Single Swaps in a Helical Minibinder Against a Sphingobacteriales DUF3828 Protein

An arginine marks this site on the target: a positive charge set among asparagine, leucine and methionine, close to a tyrosine. The target is a DUF3828 domain-containing protein from Sphingobacteriales, and the binder is a 64-residue, three-helix minibinder. Every structure and every binding outcome here is computed; nothing has been measured in the laboratory.

Target sequence: MNKSFYILFLFITNSVYGQSDQKYWDNWNKNYPEVDIVSILKQEKLYADSIEKNPAIPRYYSRLDNYRFKAVYLGKTRATSQEVITSMKNVYKLFTGNASRLDGMIESEVLFKIGQEETWMPVQPQILEALKKEVKKGNMLTVYCLHFNEHNSKNILYNTFLISEFYK

Starting binder sequence: HEKYRLKFVKEKLVKEMKKLKKEGKTPEEIKKDLKKVVEEYRPLLTDGMVEELMKEVEKIVKNM

This is the structural model for those sequences.
Amino acid sequence: MNKSFYILFLFITNSVYGQSDQKYWDNWNKNYPEVDIVSILKQEKLYADSIEKNPAIPRYYSRLDNYRFKAVYLGKTRATSQEVITSMKNVYKLFTGNASRLDGMIESEVLFKIGQEETWMPVQPQILEALKKEVKKGNMLTVYCLHFNEHNSKNILYNTFLISEFYK
Amino acid sequence: HEKYRLKFVKEKLVKEMKKLKKEGKTPEEIKKDLKKVVEEYRPLLTDGMVEELMKEVEKIVKNM
């Protein structure tokens, strides 16, 4: 009886409702592919262990990758340690040529749960403000991260995730 | 949250332009150096944000 009216109404509401939000998240999703972060961290640990036992392989390596994954916001904040800042700057300089671009971007960390592990994640200042206002402790988010991976000559493995955006 | 991050980088670009202008750099040298600044921020951005900032570089140099 009113099938044409329902179809037209749904079409109109769908067309108006979602277009700008979708373009925004399409850009983020394109640059930050979704990954199995628990598997990535396991593989990184296994690789680090293997090269530490093999003197034929160079000790130092680094990686700088963008991706997204789900994590649980735990609501705690702290200052980023100088050790972590130094590692992040080492990696950023190797890949971009200028570590100073991190200045003002990495001074605070927020606690998340990734799988079964609690992980402190550096966060850009505007994202820290948004997390505090918009997200309840214990909520699961998708976090869009720049992964700073470094294994140094002293066999110290760093896996540091700088949060650039989130989706709740 | 993209808007705040664009503002942050835009302010850095203007500051760098003023520094380079004081050093006697030409508009073409300034444009090249500002594009390098945008590229140094790229890992913190999306491709869409980089595109916007590259347009901002052209605008900054035009309005010097």

The arginine is target Arg101. In the starting model, binder Glu40 forms a salt bridge with it, while Val37 and Tyr41 pack against it. Pro43 and Leu44 cover a neighbouring, largely apolar area around target Tyr92. His1, Glu2, Tyr4 and Arg5 line one edge of the site, and Thr46 and Asp47 reach target Asn27, Trp28 and Asn31. Each mutant below carries one swap and is compared with the reference, the best design so far, which at first is the starting binder.

1. The model estimates that Gly48Asn does not change binding appreciably, so the reference stands. Gly48, in helix 3 of the binder, has no lasting contact with the target. Asn48 packs against target Asn27, and nearby Thr46 adds packing on target Asn31. These extra polar contacts probably contribute little.

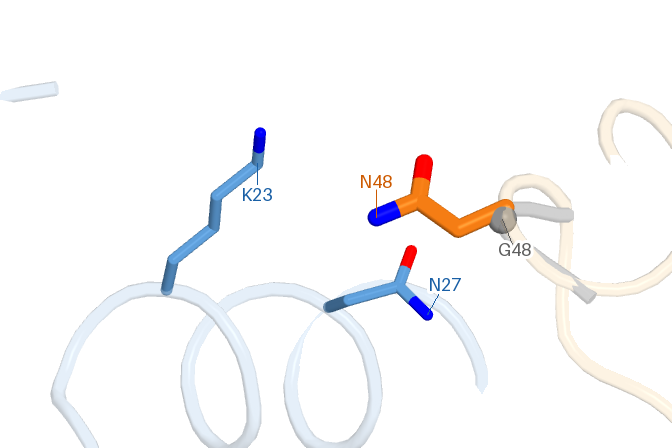
Close-up of Gly48Asn, with the old side chain in gray, the new one in orange, and target Lys23 and Asn27 in blue. Dashes in these pictures mark polar contacts in a single prediction; the description keeps to bonds found in a majority of the models.

2. Against the reference, Glu2Asp is predicted to tie on binding and is not carried forward. Residue 2 lies at the start of helix 1, where Glu2 packs on target Tyr24. Asp2 keeps that packing, although Leu44 no longer packs on target Met105. The swap shortens the side chain but retains its negative charge, which may be why little changes.

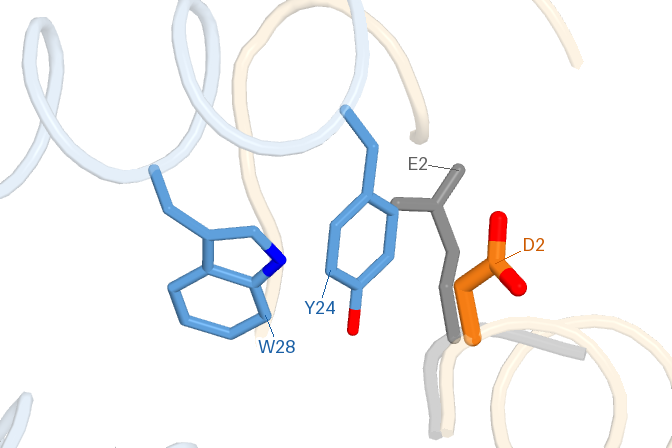
Close-up of Glu2Asp beside target Tyr24 and Trp28.

3. The predicted affinity of the Glu40Tyr mutant for the target decreases sharply, and the reference is kept. In helix 2, Glu40 hydrogen-bonds to target Asn98 and forms a salt bridge with target Arg101, while its backbone hydrogen-bonds to target Tyr92. The model finds no reliable placement for the mutant, so its contacts cannot be read. Tyrosine lacks the negative charge that pairs with Arg101, a likely part of the problem.

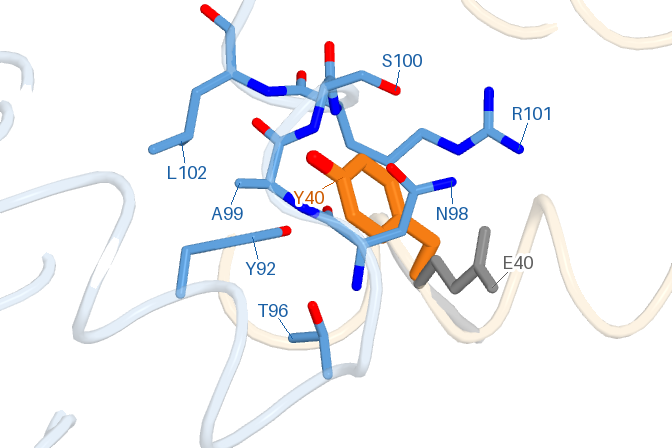
Close-up of Glu40Tyr, laid onto the earlier design's pose, with target Tyr92, Thr96, Asn98, Ala99, Ser100, Arg101 and Leu102.

4. By the model's reckoning, the Phe8Leu mutant is about as good a binder as the reference, which remains in place. Phe8, on helix 1, packs on target Met105. Leu8 makes no lasting contact with the target, yet the predicted outcome holds. Leucine is smaller but still apolar, and that may be enough here.

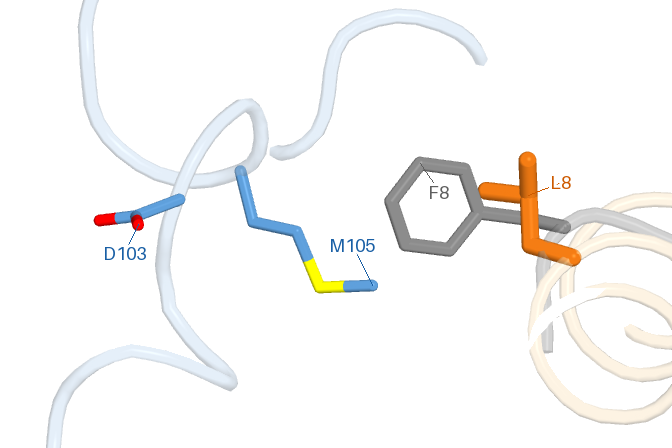
Close-up of Phe8Leu near target Asp103 and Met105.

5. The Lys59Glu mutant is predicted to bind about as strongly as the reference, and the swap is not adopted. Residue 59 sits in helix 3, away from the target, and neither lysine nor glutamate touches it. Reversing a charge at this distance seems to matter little.

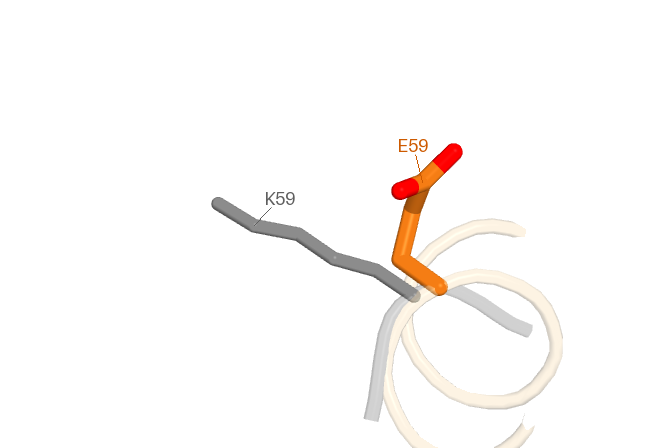
Close-up of Lys59Glu, where no target residue is close enough to be drawn.

6. Modeling suggests that, upon Leu45Glu, the binder loses affinity for the target, so the reference is retained. Leu45, in the loop after helix 2, makes only slight contact with target Tyr32. Glu45 gains more: packing on target Trp28 and hydrogen bonds to target Tyr32 and Ser164. The binder also shifts, however. Arg5 loses its hydrogen bond to target Gln124, and Tyr4 trades packing on target Gln126 for Glu129 and Ala130. The new polar contacts apparently do not repay the cost of replacing an apolar side chain with a charged one.

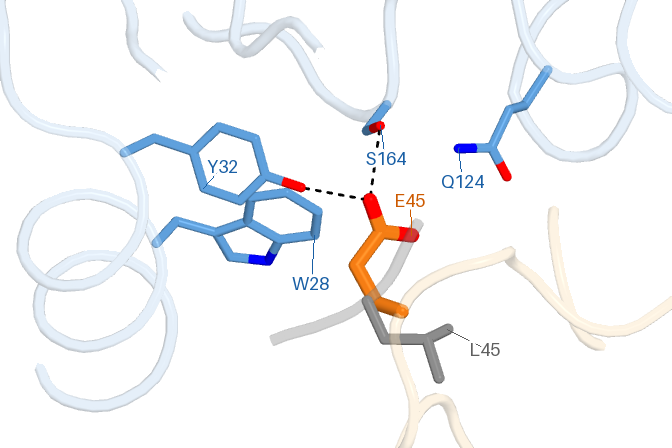
Close-up of Leu45Glu with target Trp28, Tyr32, Gln124 and Ser164.

7. The model estimates that Leu44Gly greatly diminishes binding, and the reference is unchanged. Leu44, in helix 2, packs on target Tyr92, Leu102 and Met105. With glycine, the model settles on no dependable pose. Glycine has no side chain to fill this apolar contact, which probably explains much of the loss.

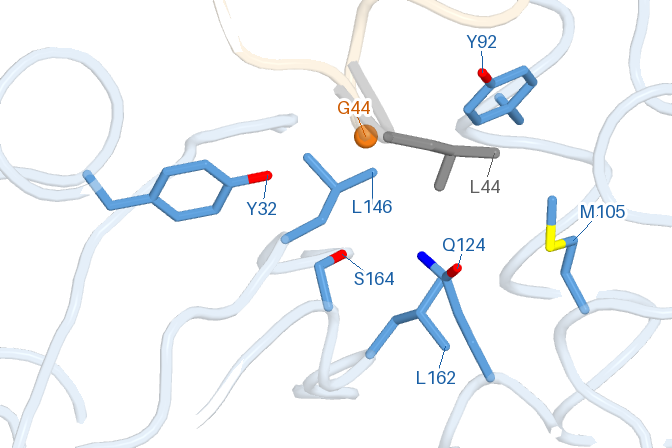
Close-up of Leu44Gly, laid onto the earlier design's pose, with target Tyr32, Tyr92, Met105, Gln124, Leu146, Leu162 and Ser164.

8. Against the reference, Glu40Pro is predicted to lose on binding by a wide margin and is dropped. This is the position that pairs with target Arg101 and hydrogen-bonds to target Asn98. Again the model cannot place the mutant with any assurance. Proline, like tyrosine before it, carries no negative charge to answer the arginine, a plausible shared weakness.

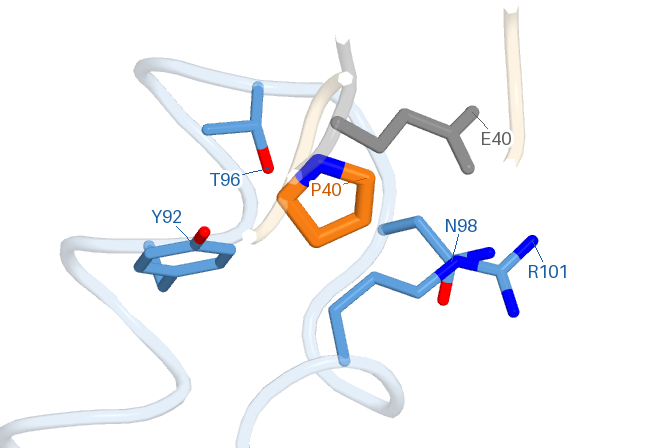
Close-up of Glu40Pro, laid onto the earlier design's pose, with target Tyr92, Thr96, Asn98 and Arg101.

9. The predicted affinity of the Val9Ile mutant for the target increases, and the swap is carried forward, so the reference now contains Ile9. Residue 9 lies in helix 1 and has no lasting contact with the target as either valine or isoleucine. The listed contacts therefore do not explain the gain. Isoleucine is slightly larger and equally apolar, so an effect within the binder is possible but not shown.

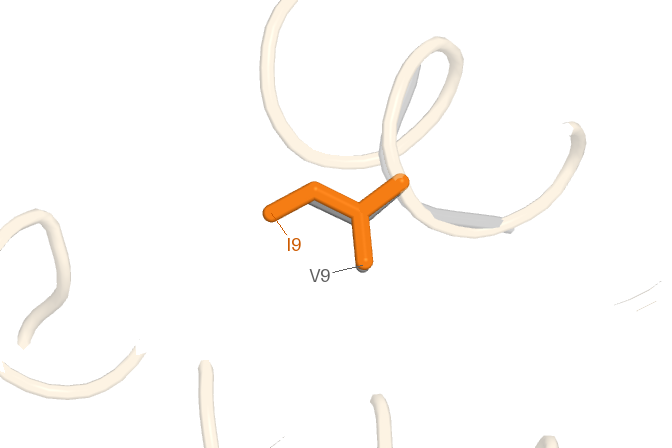
Close-up of Val9Ile, where no target residue is close enough to be drawn.

10. By the model's reckoning, the Asp47Tyr mutant is a much weaker binder than the reference, which stays as it is. Asp47 begins helix 3 and meets target Asn31 through a backbone hydrogen bond, a side-chain hydrogen bond and packing. Tyr47 keeps the backbone bond and the packing but loses the side-chain bond. Pro43 also loses its backbone hydrogen bond to target Asn66. A bulky aromatic ring seems a poor substitute for a small, charged side chain here.

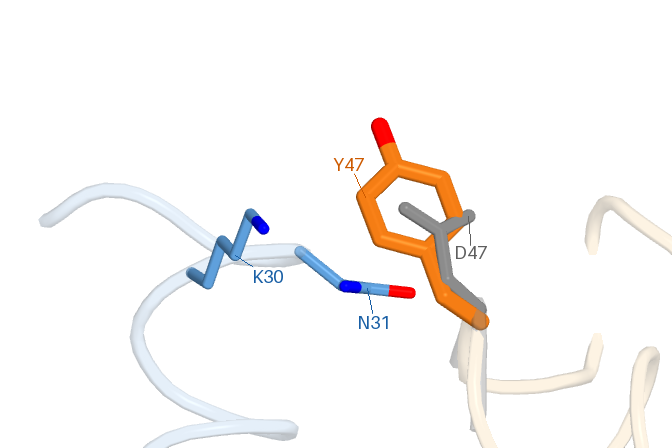
Close-up of Asp47Tyr with target Lys30 and Asn31.

11. The Glu40Tyr mutant, now built on the reference with Ile9, is predicted to bind much more weakly, and the swap is again left out. As before, no trustworthy pose emerges, so the new contacts remain unknown. What is given up is the same: the salt bridge to target Arg101 and the side-chain hydrogen bond to target Asn98. The Ile9 background does not appear to offset the missing charge.

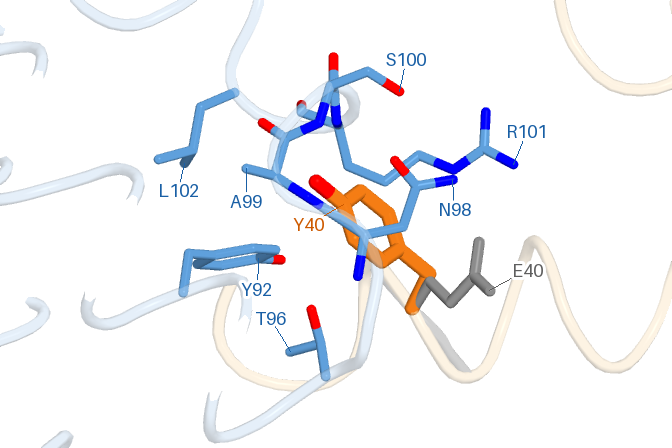
Close-up of Glu40Tyr in the Ile9 background, laid onto the earlier design's pose, with target Tyr92, Thr96, Asn98, Ala99, Ser100, Arg101 and Leu102.

12. Modeling suggests that, upon Met54Lys, the binder gains affinity for the target. The swap is adopted, and the reference now carries Ile9 and Lys54. Residue 54 is in helix 3, and neither methionine nor lysine has a lasting contact with the target. The swap replaces an apolar side chain with a positively charged one, but the contacts give no reason for the improvement.

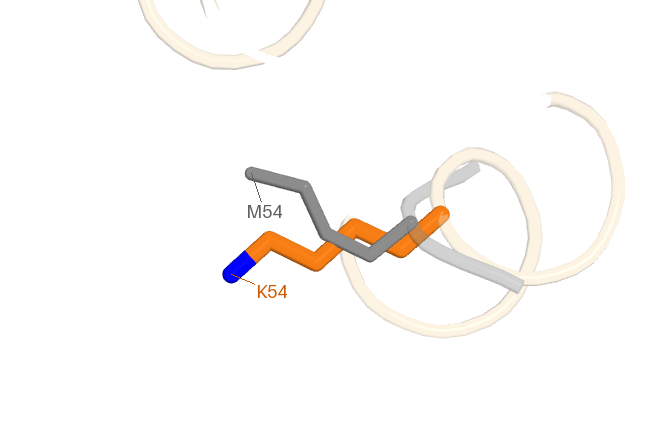
Close-up of Met54Lys, where no target residue is close enough to be drawn.

13. The model estimates that Glu2Val diminishes binding, so the reference is kept. In the current reference, Glu2 makes a backbone hydrogen bond to target Tyr24, a side-chain hydrogen bond to target Trp28, and packs on both. Val2 retains only the packing on Tyr24. Valine cannot hydrogen-bond through its side chain, which may account for part of the loss. The earlier aspartate, also acidic, was tolerated in the starting background.

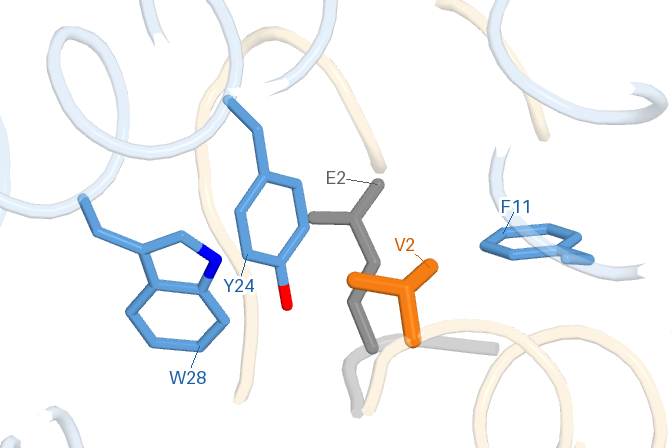
Close-up of Glu2Val with target Phe11, Tyr24 and Trp28.

14. Against the reference, Pro43Glu is predicted to lose on binding by a large margin and is not carried forward. Pro43, in helix 2, packs on target Leu64, Tyr92, Thr96 and Leu146, and its backbone hydrogen-bonds to target Asn66. Glu43 keeps packing on Leu64 and Leu146 and reaches Asn66 with its side chain, but loses Tyr92 and Thr96. Glu2 also loses its contacts with target Trp28. A longer, charged side chain probably suits this mostly apolar area poorly.

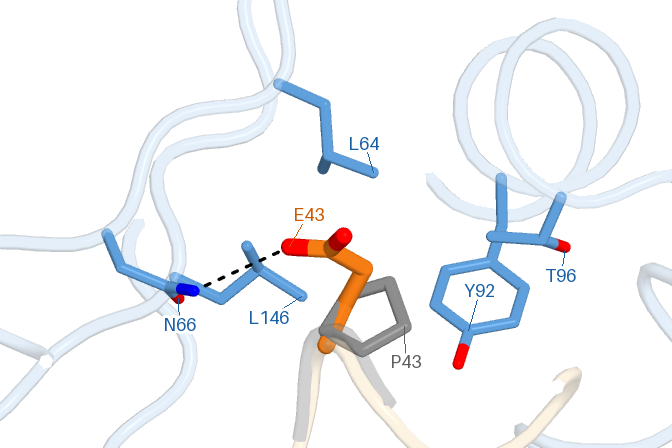
Close-up of Pro43Glu with target Leu64, Asn66, Tyr92, Thr96 and Leu146.

15. The predicted affinity of the Phe8Gly mutant for the target decreases, and the reference stands. Phe8 packs on target Gly104 and Met105, whereas Gly8 has no lasting contact. Elsewhere, Glu2 loses target Trp28, while His1 gains packing on target Ile127 and Ala130. Removing the whole apolar side chain is a likely cause, since the smaller but still apolar leucine roughly held its ground in the starting background.

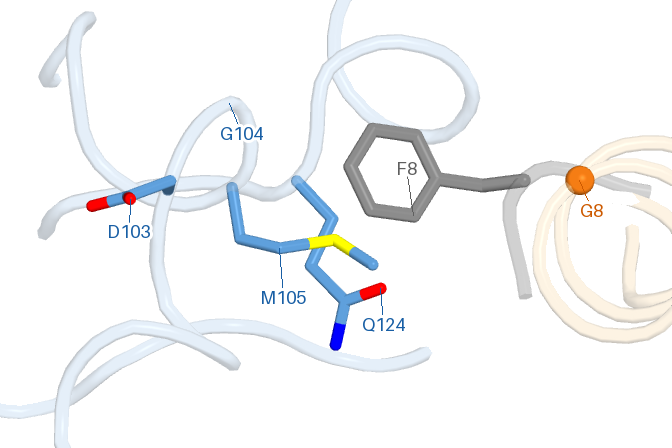
Close-up of Phe8Gly with target Asp103, Gly104, Met105 and Gln124.

16. By the model's reckoning, the Tyr41Leu mutant is a weaker binder than the reference, and the swap is set aside. Tyr41, in helix 2, packs on target Arg101 and Met105. Leu41 makes only faint contact with these two and with target Tyr92. Glu2 also loses target Trp28, though Arg5 gains packing there. Leucine is apolar but has no aromatic ring to lay against the arginine, a plausible reason for the drop.

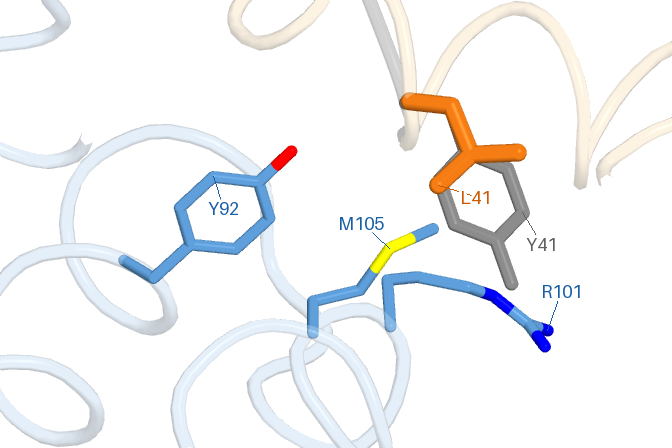
Close-up of Tyr41Leu with target Tyr92, Arg101 and Met105.

17. The Leu45Phe mutant is predicted to bind more weakly than the reference, which is retained. Leu45 makes slight contact with target Tyr32 and Asn66. Phe45 gains a backbone hydrogen bond to Tyr32, but Glu2 loses target Trp28 and Tyr4 loses its backbone hydrogen bond to target Gln124. Phenylalanine is apolar like leucine, so its greater bulk may be what fits badly.

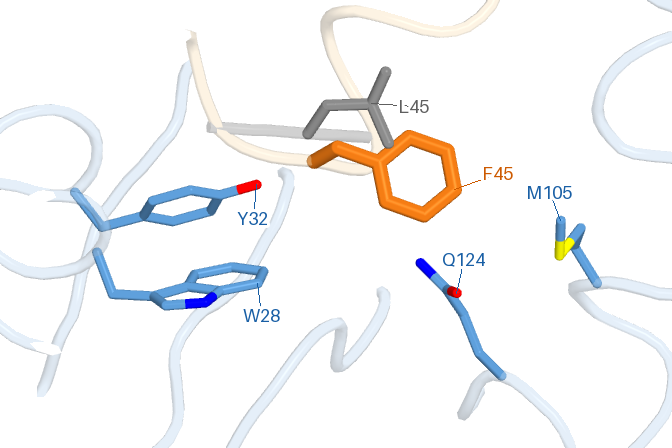
Close-up of Leu45Phe with target Trp28, Tyr32, Met105 and Gln124.

18. Modeling suggests that, upon Tyr41Glu, the binder loses much of its affinity for the target, so the swap is not adopted. Glu41 still packs on target Arg101 but gives up target Met105. His1 and Glu2 both lose backbone hydrogen bonds to target Tyr24. A negative charge near the arginine might look favorable, yet it does not appear to replace the aromatic ring.

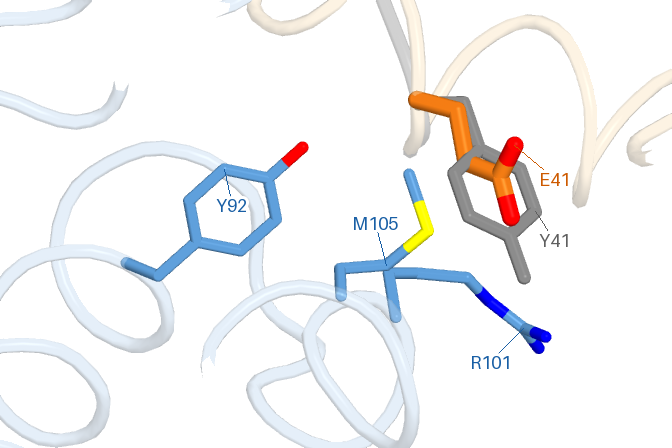
Close-up of Tyr41Glu with target Tyr92, Arg101 and Met105.

19. The model estimates that Pro43Phe greatly diminishes binding, and the reference remains. Phe43 keeps packing on target Tyr92 and Leu146, adds target Leu162, and forms backbone hydrogen bonds to target Tyr32 and Ser164. It loses target Leu64 and Thr96, along with the backbone bond to Asn66. Phenylalanine is apolar, so charge cannot be the only difficulty at this position; side chains larger than proline may simply fit poorly.

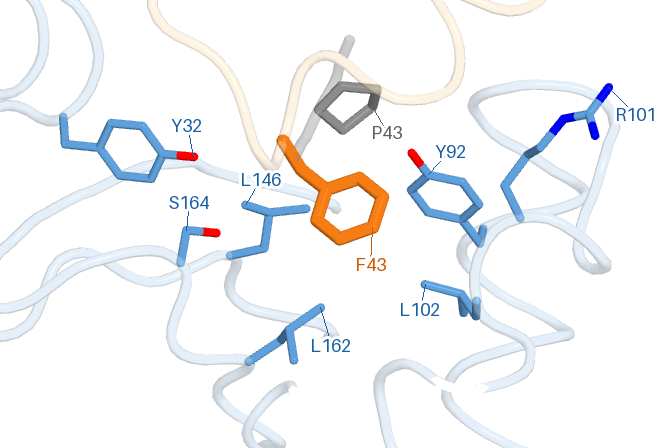
Close-up of Pro43Phe with target Tyr32, Tyr92, Arg101, Leu102, Leu146, Leu162 and Ser164.

The overall best design is the reference carrying Val9Ile/Met54Lys, and it is predicted to bind far more strongly than the starting binder.

Final binder sequence: HEKYRLKFIKEKLVKEMKKLKKEGKTPEEIKKDLKKVVEEYRPLLTDGMVEELKKEVEKIVKNM

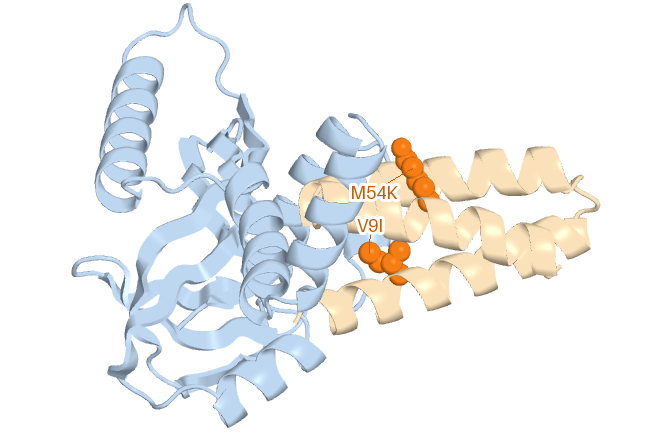
The whole final complex, with the target in pale blue, the binder in pale orange, and the side chains that differ from the start as orange spheres.

What this target wants from a binder, as far as the predictions show, is a negative charge for Arg101 with compact, apolar packing beside it. They favor glutamate at position 40, where both tyrosine and proline fare much worse. They favor tyrosine at position 41: leucine is weaker and glutamate weaker still, so neither an apolar side chain nor a charge alone replaces the ring.

Around target Tyr92, the predictions favor proline at position 43 and leucine at 44. Larger side chains at 43 and the loss of the side chain at 44 are best avoided. Leucine also looks preferable at 45, even though it barely meets the target, because new contacts from glutamate or phenylalanine bring no predicted benefit.

At the edges, an acidic residue suits position 2 and an apolar one suits position 8, where leucine may serve but glycine does not. Aspartate is favored at 47 beside target Asn31, though only tyrosine was tried against it. Positions 48 and 59 seem tolerant of the single swaps made there.

Both adopted swaps lie away from the target. The predictions therefore favor exploring such positions while preserving the interface, but the contacts do not reveal why isoleucine at 9 or lysine at 54 helps, and neither should be read as a general rule.